Scientist: The target is an NlpC/P60 domain-containing protein: MTAIGNRVVAIAGQWIDTPYRHQGSTKGVGCDCLGLVRGIWREIYGAEPEMVAPYAADWAERGGQERLLEAAGRHCAVVTGLAAALPGDLLVFRFRPQFAAKHAGILVGADAFIHAYEQAAVIRSALVPAWRRRIAGIYRFPEIS

The starting minibinder is: PEFPDELFEGLTPAQRAVGEEILRILVAAGADPTDEPLPQSMDHLRRLLRAKRRYAAAERAAQ

Computed backbone of the complex, before any changes:
Amino acid sequence: MTAIGNRVVAIAGQWIDTPYRHQGSTKGVGCDCLGLVRGIWREIYGAEPEMVAPYAADWAERGGQERLLEAAGRHCAVVTGLAAALPGDLLVFRFRPQFAAKHAGILVGADAFIHAYEQAAVIRSALVPAWRRRIAGIYRFPEIS
Amino acid sequence: PEFPDELFEGLTPAQRAVGEEILRILVAAGADPTDEPLPQSMDHLRRLLRAKRRYAAAERAAQ
Repeated sequence: MTAIGNRVVAIAGQWIDTPYRHQGSTKGVGCDCLGLVRGIWREIYGAEPEMVAPYAADWAERGGQERLLEAAGRHCAVVTGLAAALPGDLLVFRFRPQFAAKHAGILVGADAFIHAYEQAAVIRSALVPAWRRRIAGIYRFPEIS
Repeated sequence: PEFPDELFEGLTPAQRAVGEEILRILVAAGADPTDEPLPQSMDHLRRLLRAKRRYAAAERAAQ
């Protein structure tokens, strides 16, 4: 377990019960899955990761463009496989093979992750086989200094 | 059946009943049934149901 991972997990826990709001990124008020990750990033590094273009409603829907995976790879170290994953790592999910990965969460234990469940809230979920099969990438937040 | 069976993969009949209620809340809110996997424990399903109900109530209050 890493120092950065401990901080990510602690912050993610503070976001639990934040209501789901499309495009939101405000702890306790509202967020979507990316808004949770952006909020954690802001709390750790003081700024958001690069969002080079305003994301449109369909940013993850078309054409196999893996914008989320590409952005994660630019800003985070790649973790190869769930066996190497540690608490605080970013999990990126693809729900259907023909669409780009568009969901994200934070690994918080051997079998659990925190994420903004659509039209619900930020919750802790078990990393059951259905979720494990949908992992499209695993990433590690960079250390400070 | 109101929803395709594949949405409830890995759920017991009791879990499926809660899962179906969760999906009905989405439909009533005008949303598509989600591609997100449902929890496979009753405790997590009930927590998700409560979160969905709170979301739906907040949306009605904001209209």

Where do they meet?

Colleague: Every structure and binding effect here is computed, not measured. A binder loop lies against the target's F95, Y117 and W131, near its basic R96 and R134. The binder's two helices meet the target around Y117, Q119 and A120. Changes always refer to the binder, and the partners they touch belong to the target.

Scientist: What does the candidate T34Y/L48Y do?

Colleague: T34, in the loop, grazes target E118, while L48, in the second helix, rests on Y117. The pair is predicted to be harmful. No reliable pose emerges, so crowding by the larger rings is only a guess.

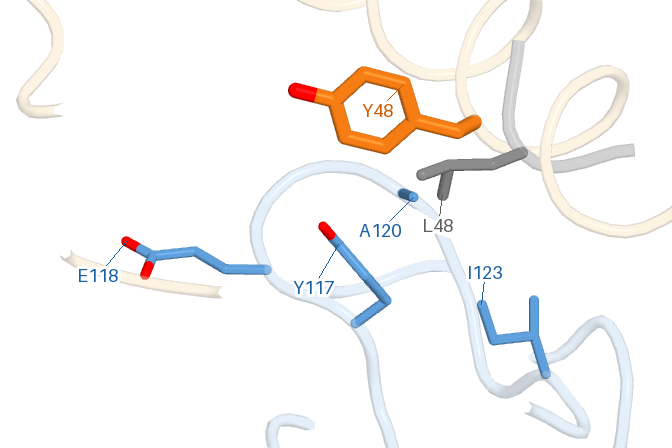
L48Y is shown near Y117 and I123, with the old side chain gray, the new one orange and target residues blue. Each close-up shows one of several predicted models, with close polar atoms joined by dashes; the discussion ignores those that don't recur across predictions.

Scientist: How about E36H/Q40E?

Colleague: E36 lies against target F95, Y117, E118 and W131, hydrogen-bonding to Y117 and the E118 backbone. Q40, also in the loop, touches V128. Predicted affinity decreases. The binder's placement becomes uncertain, so contacts cannot say which change is responsible.

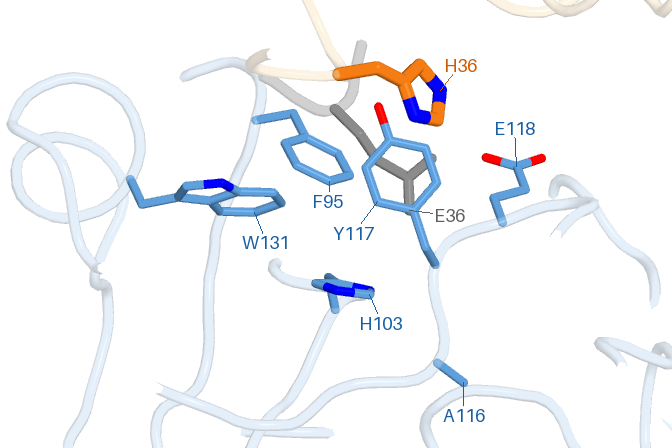
E36H is shown among target F95, Y117, E118 and W131.

Scientist: And D35I/L38H, in the same loop?

Colleague: D35 touches target F95 and forms a salt bridge with R96, while L38 just reaches Y117. This is predicted to weaken binding. There is no dependable pose, but isoleucine cannot keep a salt bridge, which may contribute.

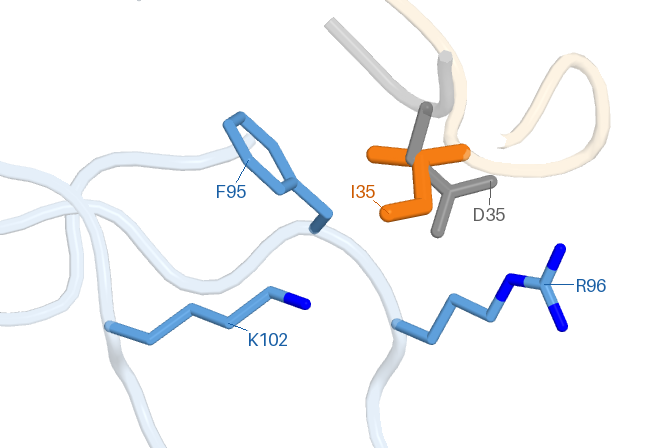
D35I is laid onto the earlier pose beside target F95, R96 and K102.

Scientist: What happens with T34D/H44E?

Colleague: T34 only brushes target E118, as H44, in the second helix, does A126. Predicted affinity increases greatly, and this becomes the working design. E44 hydrogen-bonds to the A126 backbone, D34 sits at the edge of R96 and R134, and binder D35 gains a salt bridge to K102, though it nears the target's acidic E61 and E118. The new bond may anchor the helix while extra negative charge suits the basic patch, but neither change is tested alone.

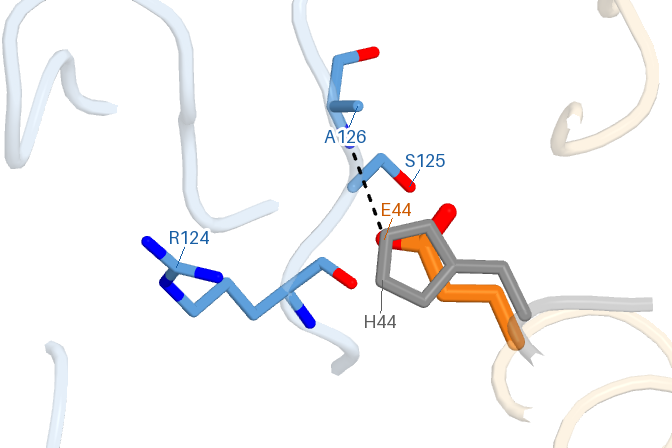
H44E is shown beside target R124, S125 and A126.

Scientist: From there, what about D32W/E44W?

Colleague: Loop residue D32 pairs with target R96, and E44 holds the A126 backbone. The changes are predicted to be very harmful. No trustworthy pose results, plausibly because bulky tryptophans cannot replace either carboxylate's interaction.

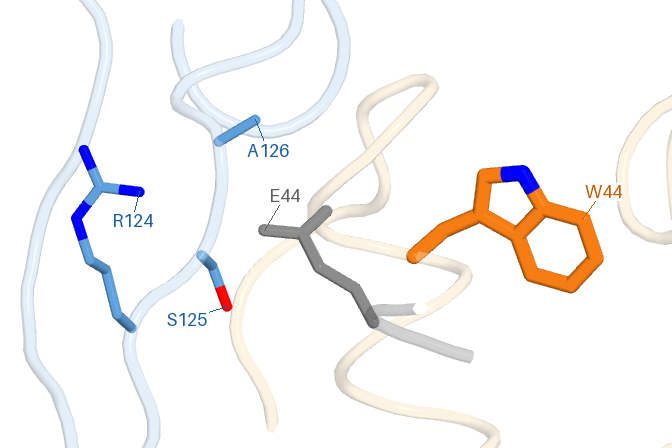
E44W is overlaid on the earlier pose near target R124, S125 and A126.

Scientist: And E44H/L48F?

Colleague: E44 bonds to target A126, and L48 leans on Y117. Predicted affinity decreases sharply, with the pose left unresolved. Restoring histidine may undo the earlier gain, although the larger ring at 48 could also be costly.

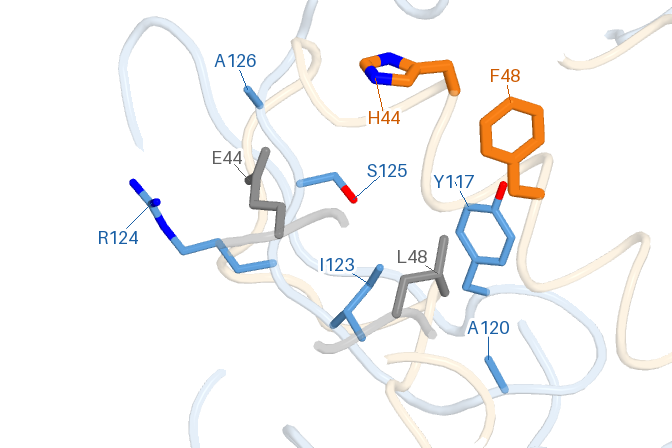
E44H/L48F is laid onto the earlier pose by target Y117, I123 and A126.

Scientist: How does D32E/K52V fare?

Colleague: D32 bridges to target R96. K52, in the second helix, lies along Y117, Q119 and A120 and hydrogen-bonds to the E118 backbone. The candidate is predicted to strengthen binding, and both changes carry forward. E32 keeps the salt bridge, while V52 only skims Q119 and A120. Binder D35 is no longer close to target E61 and E118, so reduced repulsion might outweigh the lost lysine contacts.

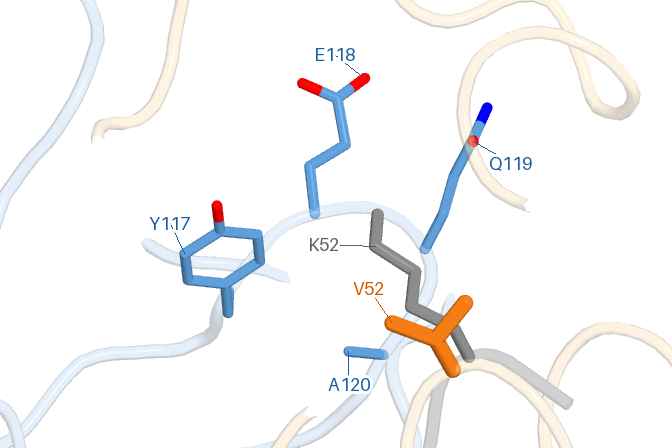
K52V is shown with target Y117, E118, Q119 and A120.

Scientist: What comes of A29L/P37V?

Colleague: A29, in the first helix, bonds through its backbone to target Q119. Loop residue P37 does likewise to Y117 and nestles against A130, W131 and R134. The pair is predicted to be harmless but no help, so the working design stays. V37 keeps proline's contacts, suggesting that a compact nonpolar substitute fits. L29 adds packing against Q119, while binder D34 and D35 lose some bonds to the target's arginines.

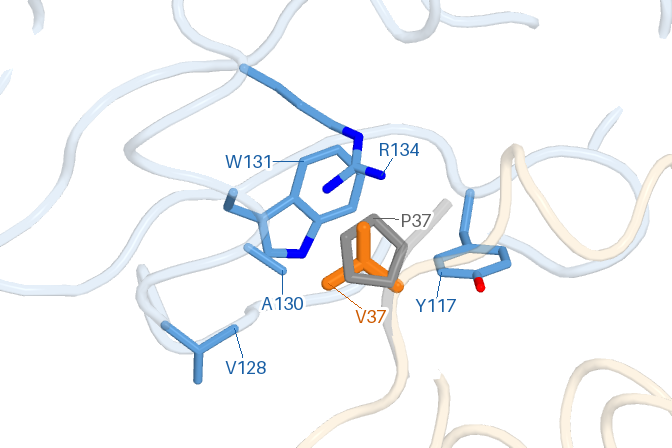
P37V is shown against target Y117, A130, W131 and R134.

Scientist: What about A29Q/E36H?

Colleague: A29 has its backbone bond to target Q119, and E36 sits among the aromatic rings, close to the acidic E118. These changes are predicted to be helpful and join the working design. Q29 hardly touches Q119. H36 keeps the hydrogen bonds to Y117 and the E118 backbone, probably with less repulsion. Binder E9 gains a salt bridge to R133, while D34 loses its bridge to R96. Since E36H also appears in a losing candidate, its partner change or the surrounding sequence seems to matter.

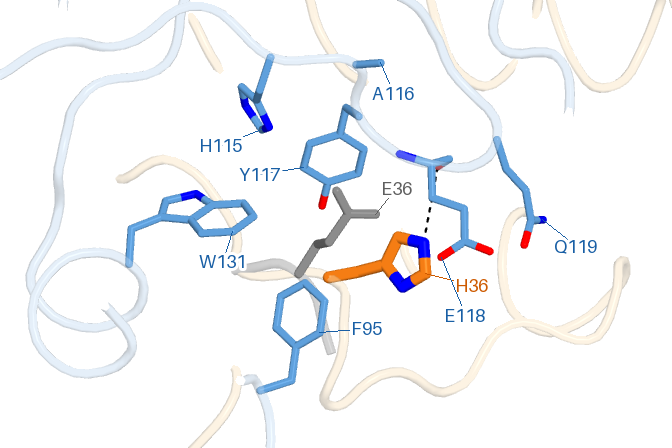
E36H is shown near target F95, Y117, E118 and W131.

Scientist: And H36P/R60E?

Colleague: H36 bonds to target Y117 and E118, whereas R60, in the second helix, has no lasting contact. This is predicted to weaken binding greatly. P36 touches F95, Y117 and W131 but makes neither hydrogen bond, and binder E9 and D35 each lose a salt bridge. Proline's lack of a backbone NH or polar side chain is a likely cause.

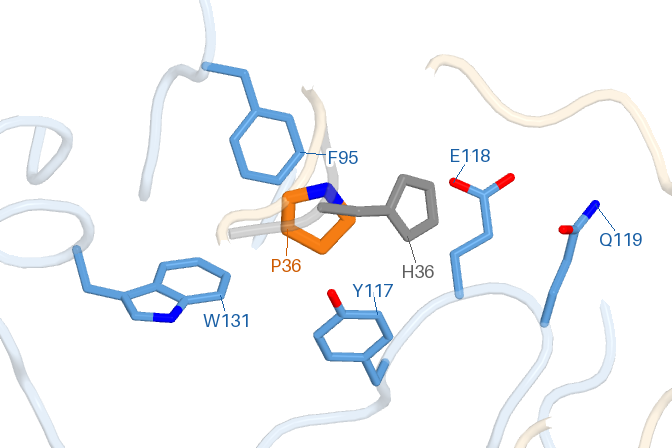
H36P is shown among target F95, Y117, E118 and W131.

Scientist: What does L26N/P37L do?

Colleague: L26, in the first helix, rests on target Q119, and P37 now fits against F95, A130 and W131. Predicted affinity decreases steeply. N26 makes only glancing contacts, L37 trades F95 for R134, and binder H36 loses its backbone bond to Y117. Lost helix packing, a loop displaced by the longer leucine, or both could be responsible.

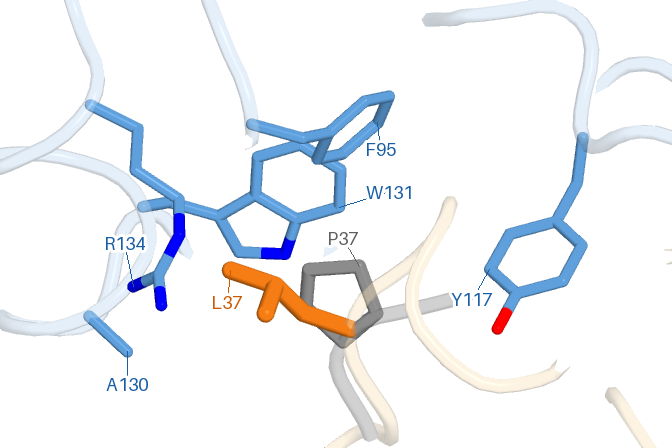
P37L is shown with target F95, A130, W131 and R134.

Scientist: How about D35E/E59K?

Colleague: D35 touches target F95 and bridges to R96 and K102. E59, in the second helix, grazes target R21. Predicted affinity is essentially unchanged, and neither change is kept. E35 retains F95 and K102, while binder E32 and D34 pair with R96, so neighboring acids appear able to share that job. K59 finds no stable partner.

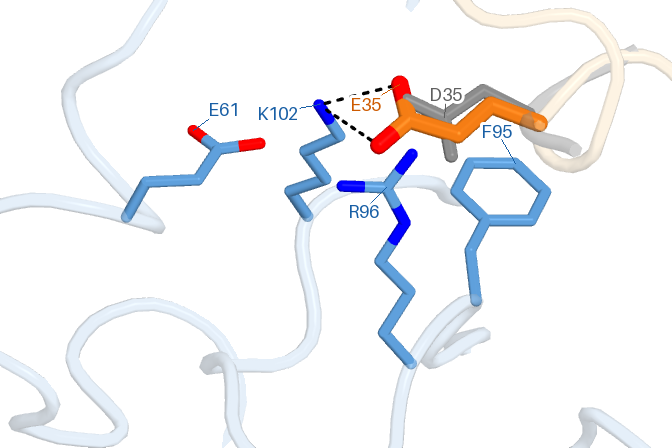
D35E is shown near target E61, F95, R96 and K102.

Scientist: And P1Q/E32D?

Colleague: P1, at the binder's tip, has no regular contact, and E32 now only brushes target R96. The pair is predicted to be harmless, without displacing the working design. Q1 stays free and D32 forms a salt bridge with R96, suggesting that either acid serves here.

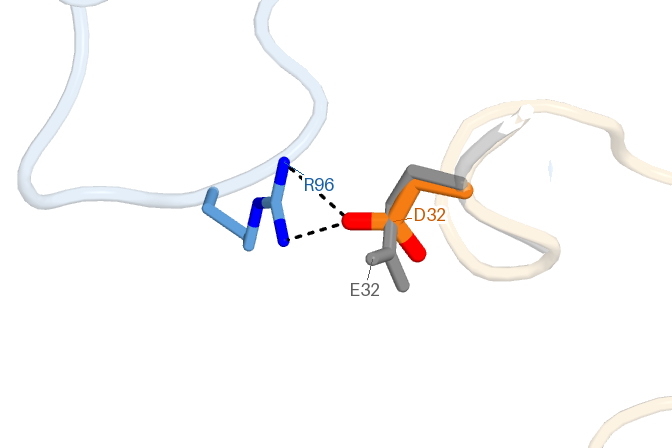
E32D is shown beside target R96.

Scientist: What happens with A31G/L48I?

Colleague: Loop residue A31 skims target Q119, and L48 sits on Y117. The candidate is predicted to be harmful. G31 still skims Q119, and I48 reaches both Y117 and I123, so the contacts don't explain the decline. Glycine might loosen the loop, or the beta-branched isoleucine might suit the helix less.

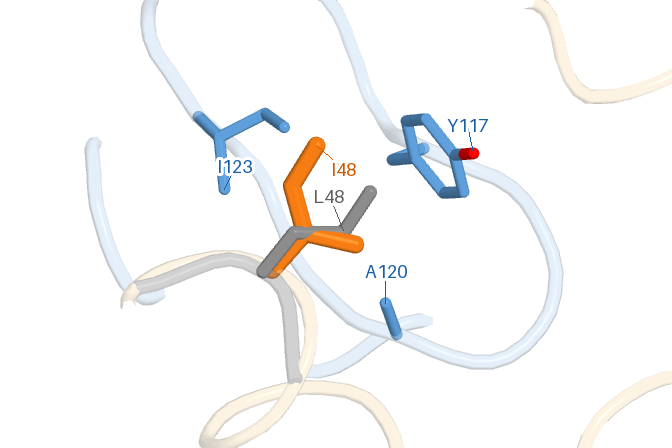
L48I is shown against target Y117, A120 and I123.

Scientist: What about L26H/L48H?

Colleague: These leucines lean on target Q119 and Y117, respectively. Replacing them is predicted to weaken binding substantially. H26 hydrogen-bonds to Y117 and Q119, and H48 to S125, but binder H36 loses its backbone bond to Y117 and P37 leaves F95. The added bonds may not repay the cost of burying polar rings and disturbing the loop.

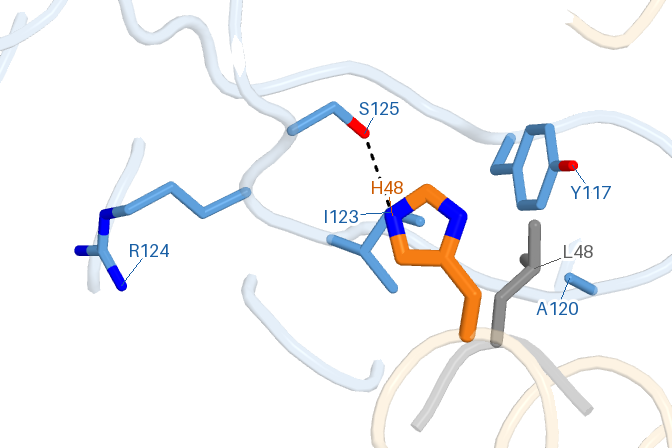
L48H is shown with target Y117, I123 and S125.

Scientist: How does H36T/E44A fare?

Colleague: H36 and E44 hold the target backbone at E118 and A126, and H36 also bonds to Y117. The changes are predicted to be very harmful. T36 contacts the aromatic rings and bonds to Y117 but not E118, while A44 has no steady partner. Losing both holds on the target backbone probably matters, as may the salt bridges lost to R133 and K102.

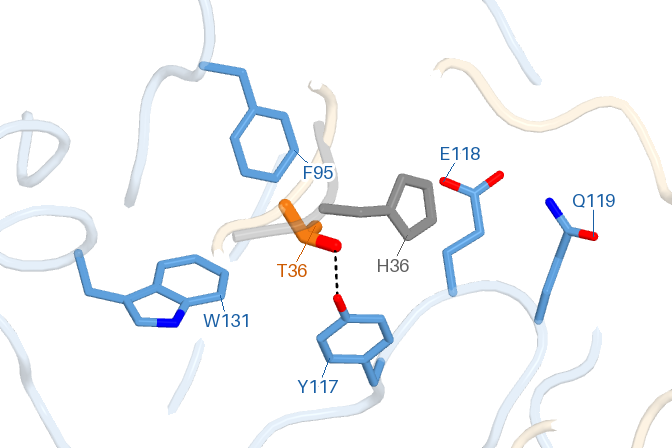
H36T is shown among target F95, Y117, E118 and W131.

Scientist: And E32N/P37D?

Colleague: E32 lightly touches target R96, and P37 lies against F95, A130 and W131. Predicted affinity decreases greatly. N32 remains marginal, while D37 gains a salt bridge to R134 but gives up F95 and A130. Binder H36 also loses its backbone bond to Y117. A charge seems poorly suited to this largely nonpolar spot.

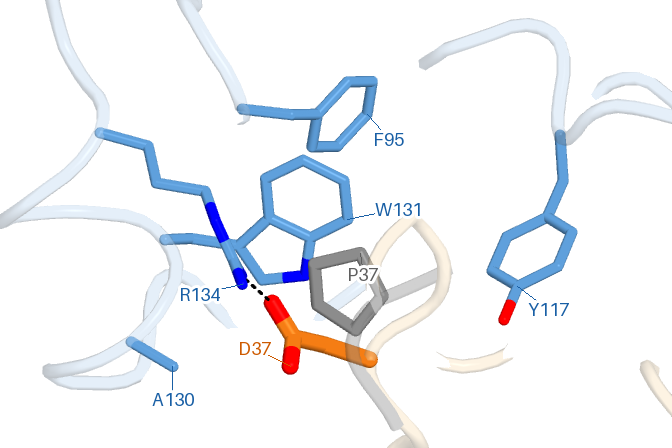
P37D is shown near target F95, A130, W131 and R134.

Scientist: What does E44S/V52H do?

Colleague: E44 bonds to the target's A126 backbone, and V52 just reaches Q119 and A120. This is predicted to weaken binding severely. H52 lies against Y117, Q119 and A120 and bonds to the Q119 backbone, but S44 makes no lasting contact. Serine is probably too short, though a cost from H52 cannot be excluded.

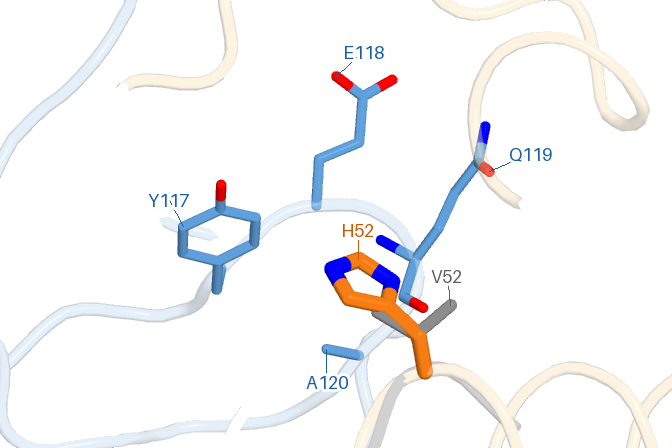
V52H is shown beside target Y117, Q119 and A120.

Scientist: Which design ranks best overall?

Colleague: The one carrying A29Q/D32E/T34D/E36H/H44E/K52V, with predicted affinity far above the start and a confidently modelled interface: PEFPDELFEGLTPAQRAVGEEILRILVAQGAEPDDHPLPQSMDELRRLLRAVRRYAAAERAAQ

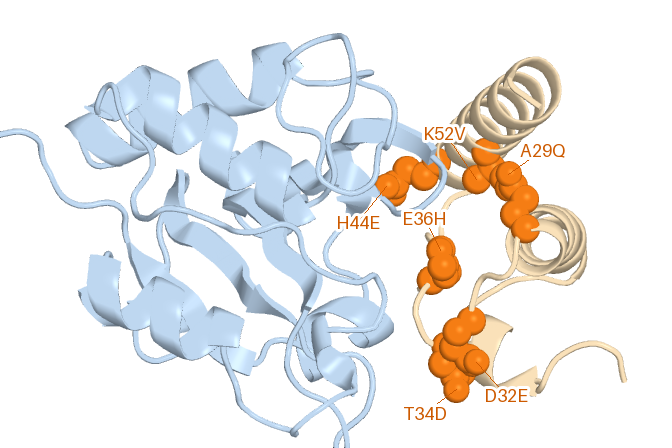
The final complex shows the target in pale blue and the binder in pale orange, with side chains that differ from the start as orange spheres.

Scientist: So what does this target want from a binder?

Colleague: The predictions favor a loop with an acid at 35 facing target R96 and K102, histidine at 36 bonding to Y117 and the E118 backbone, and compact proline or valine at 37 against A130 and W131. In the helices, they favor glutamate at 44 reaching the A126 backbone, and leucines at 26 and 48 against Q119 and Y117. Binder E9, Q40 and Y55 complete the interface at target R133, V128 and the Y20, Q119 and A120 patch, respectively.

They disfavor replacing E44, putting rings at 48, proline or threonine at 36, and leucine or aspartate at 37. Because the changes come in pairs, each single-position preference is an inference, and extra contacts alone do not ensure higher predicted affinity.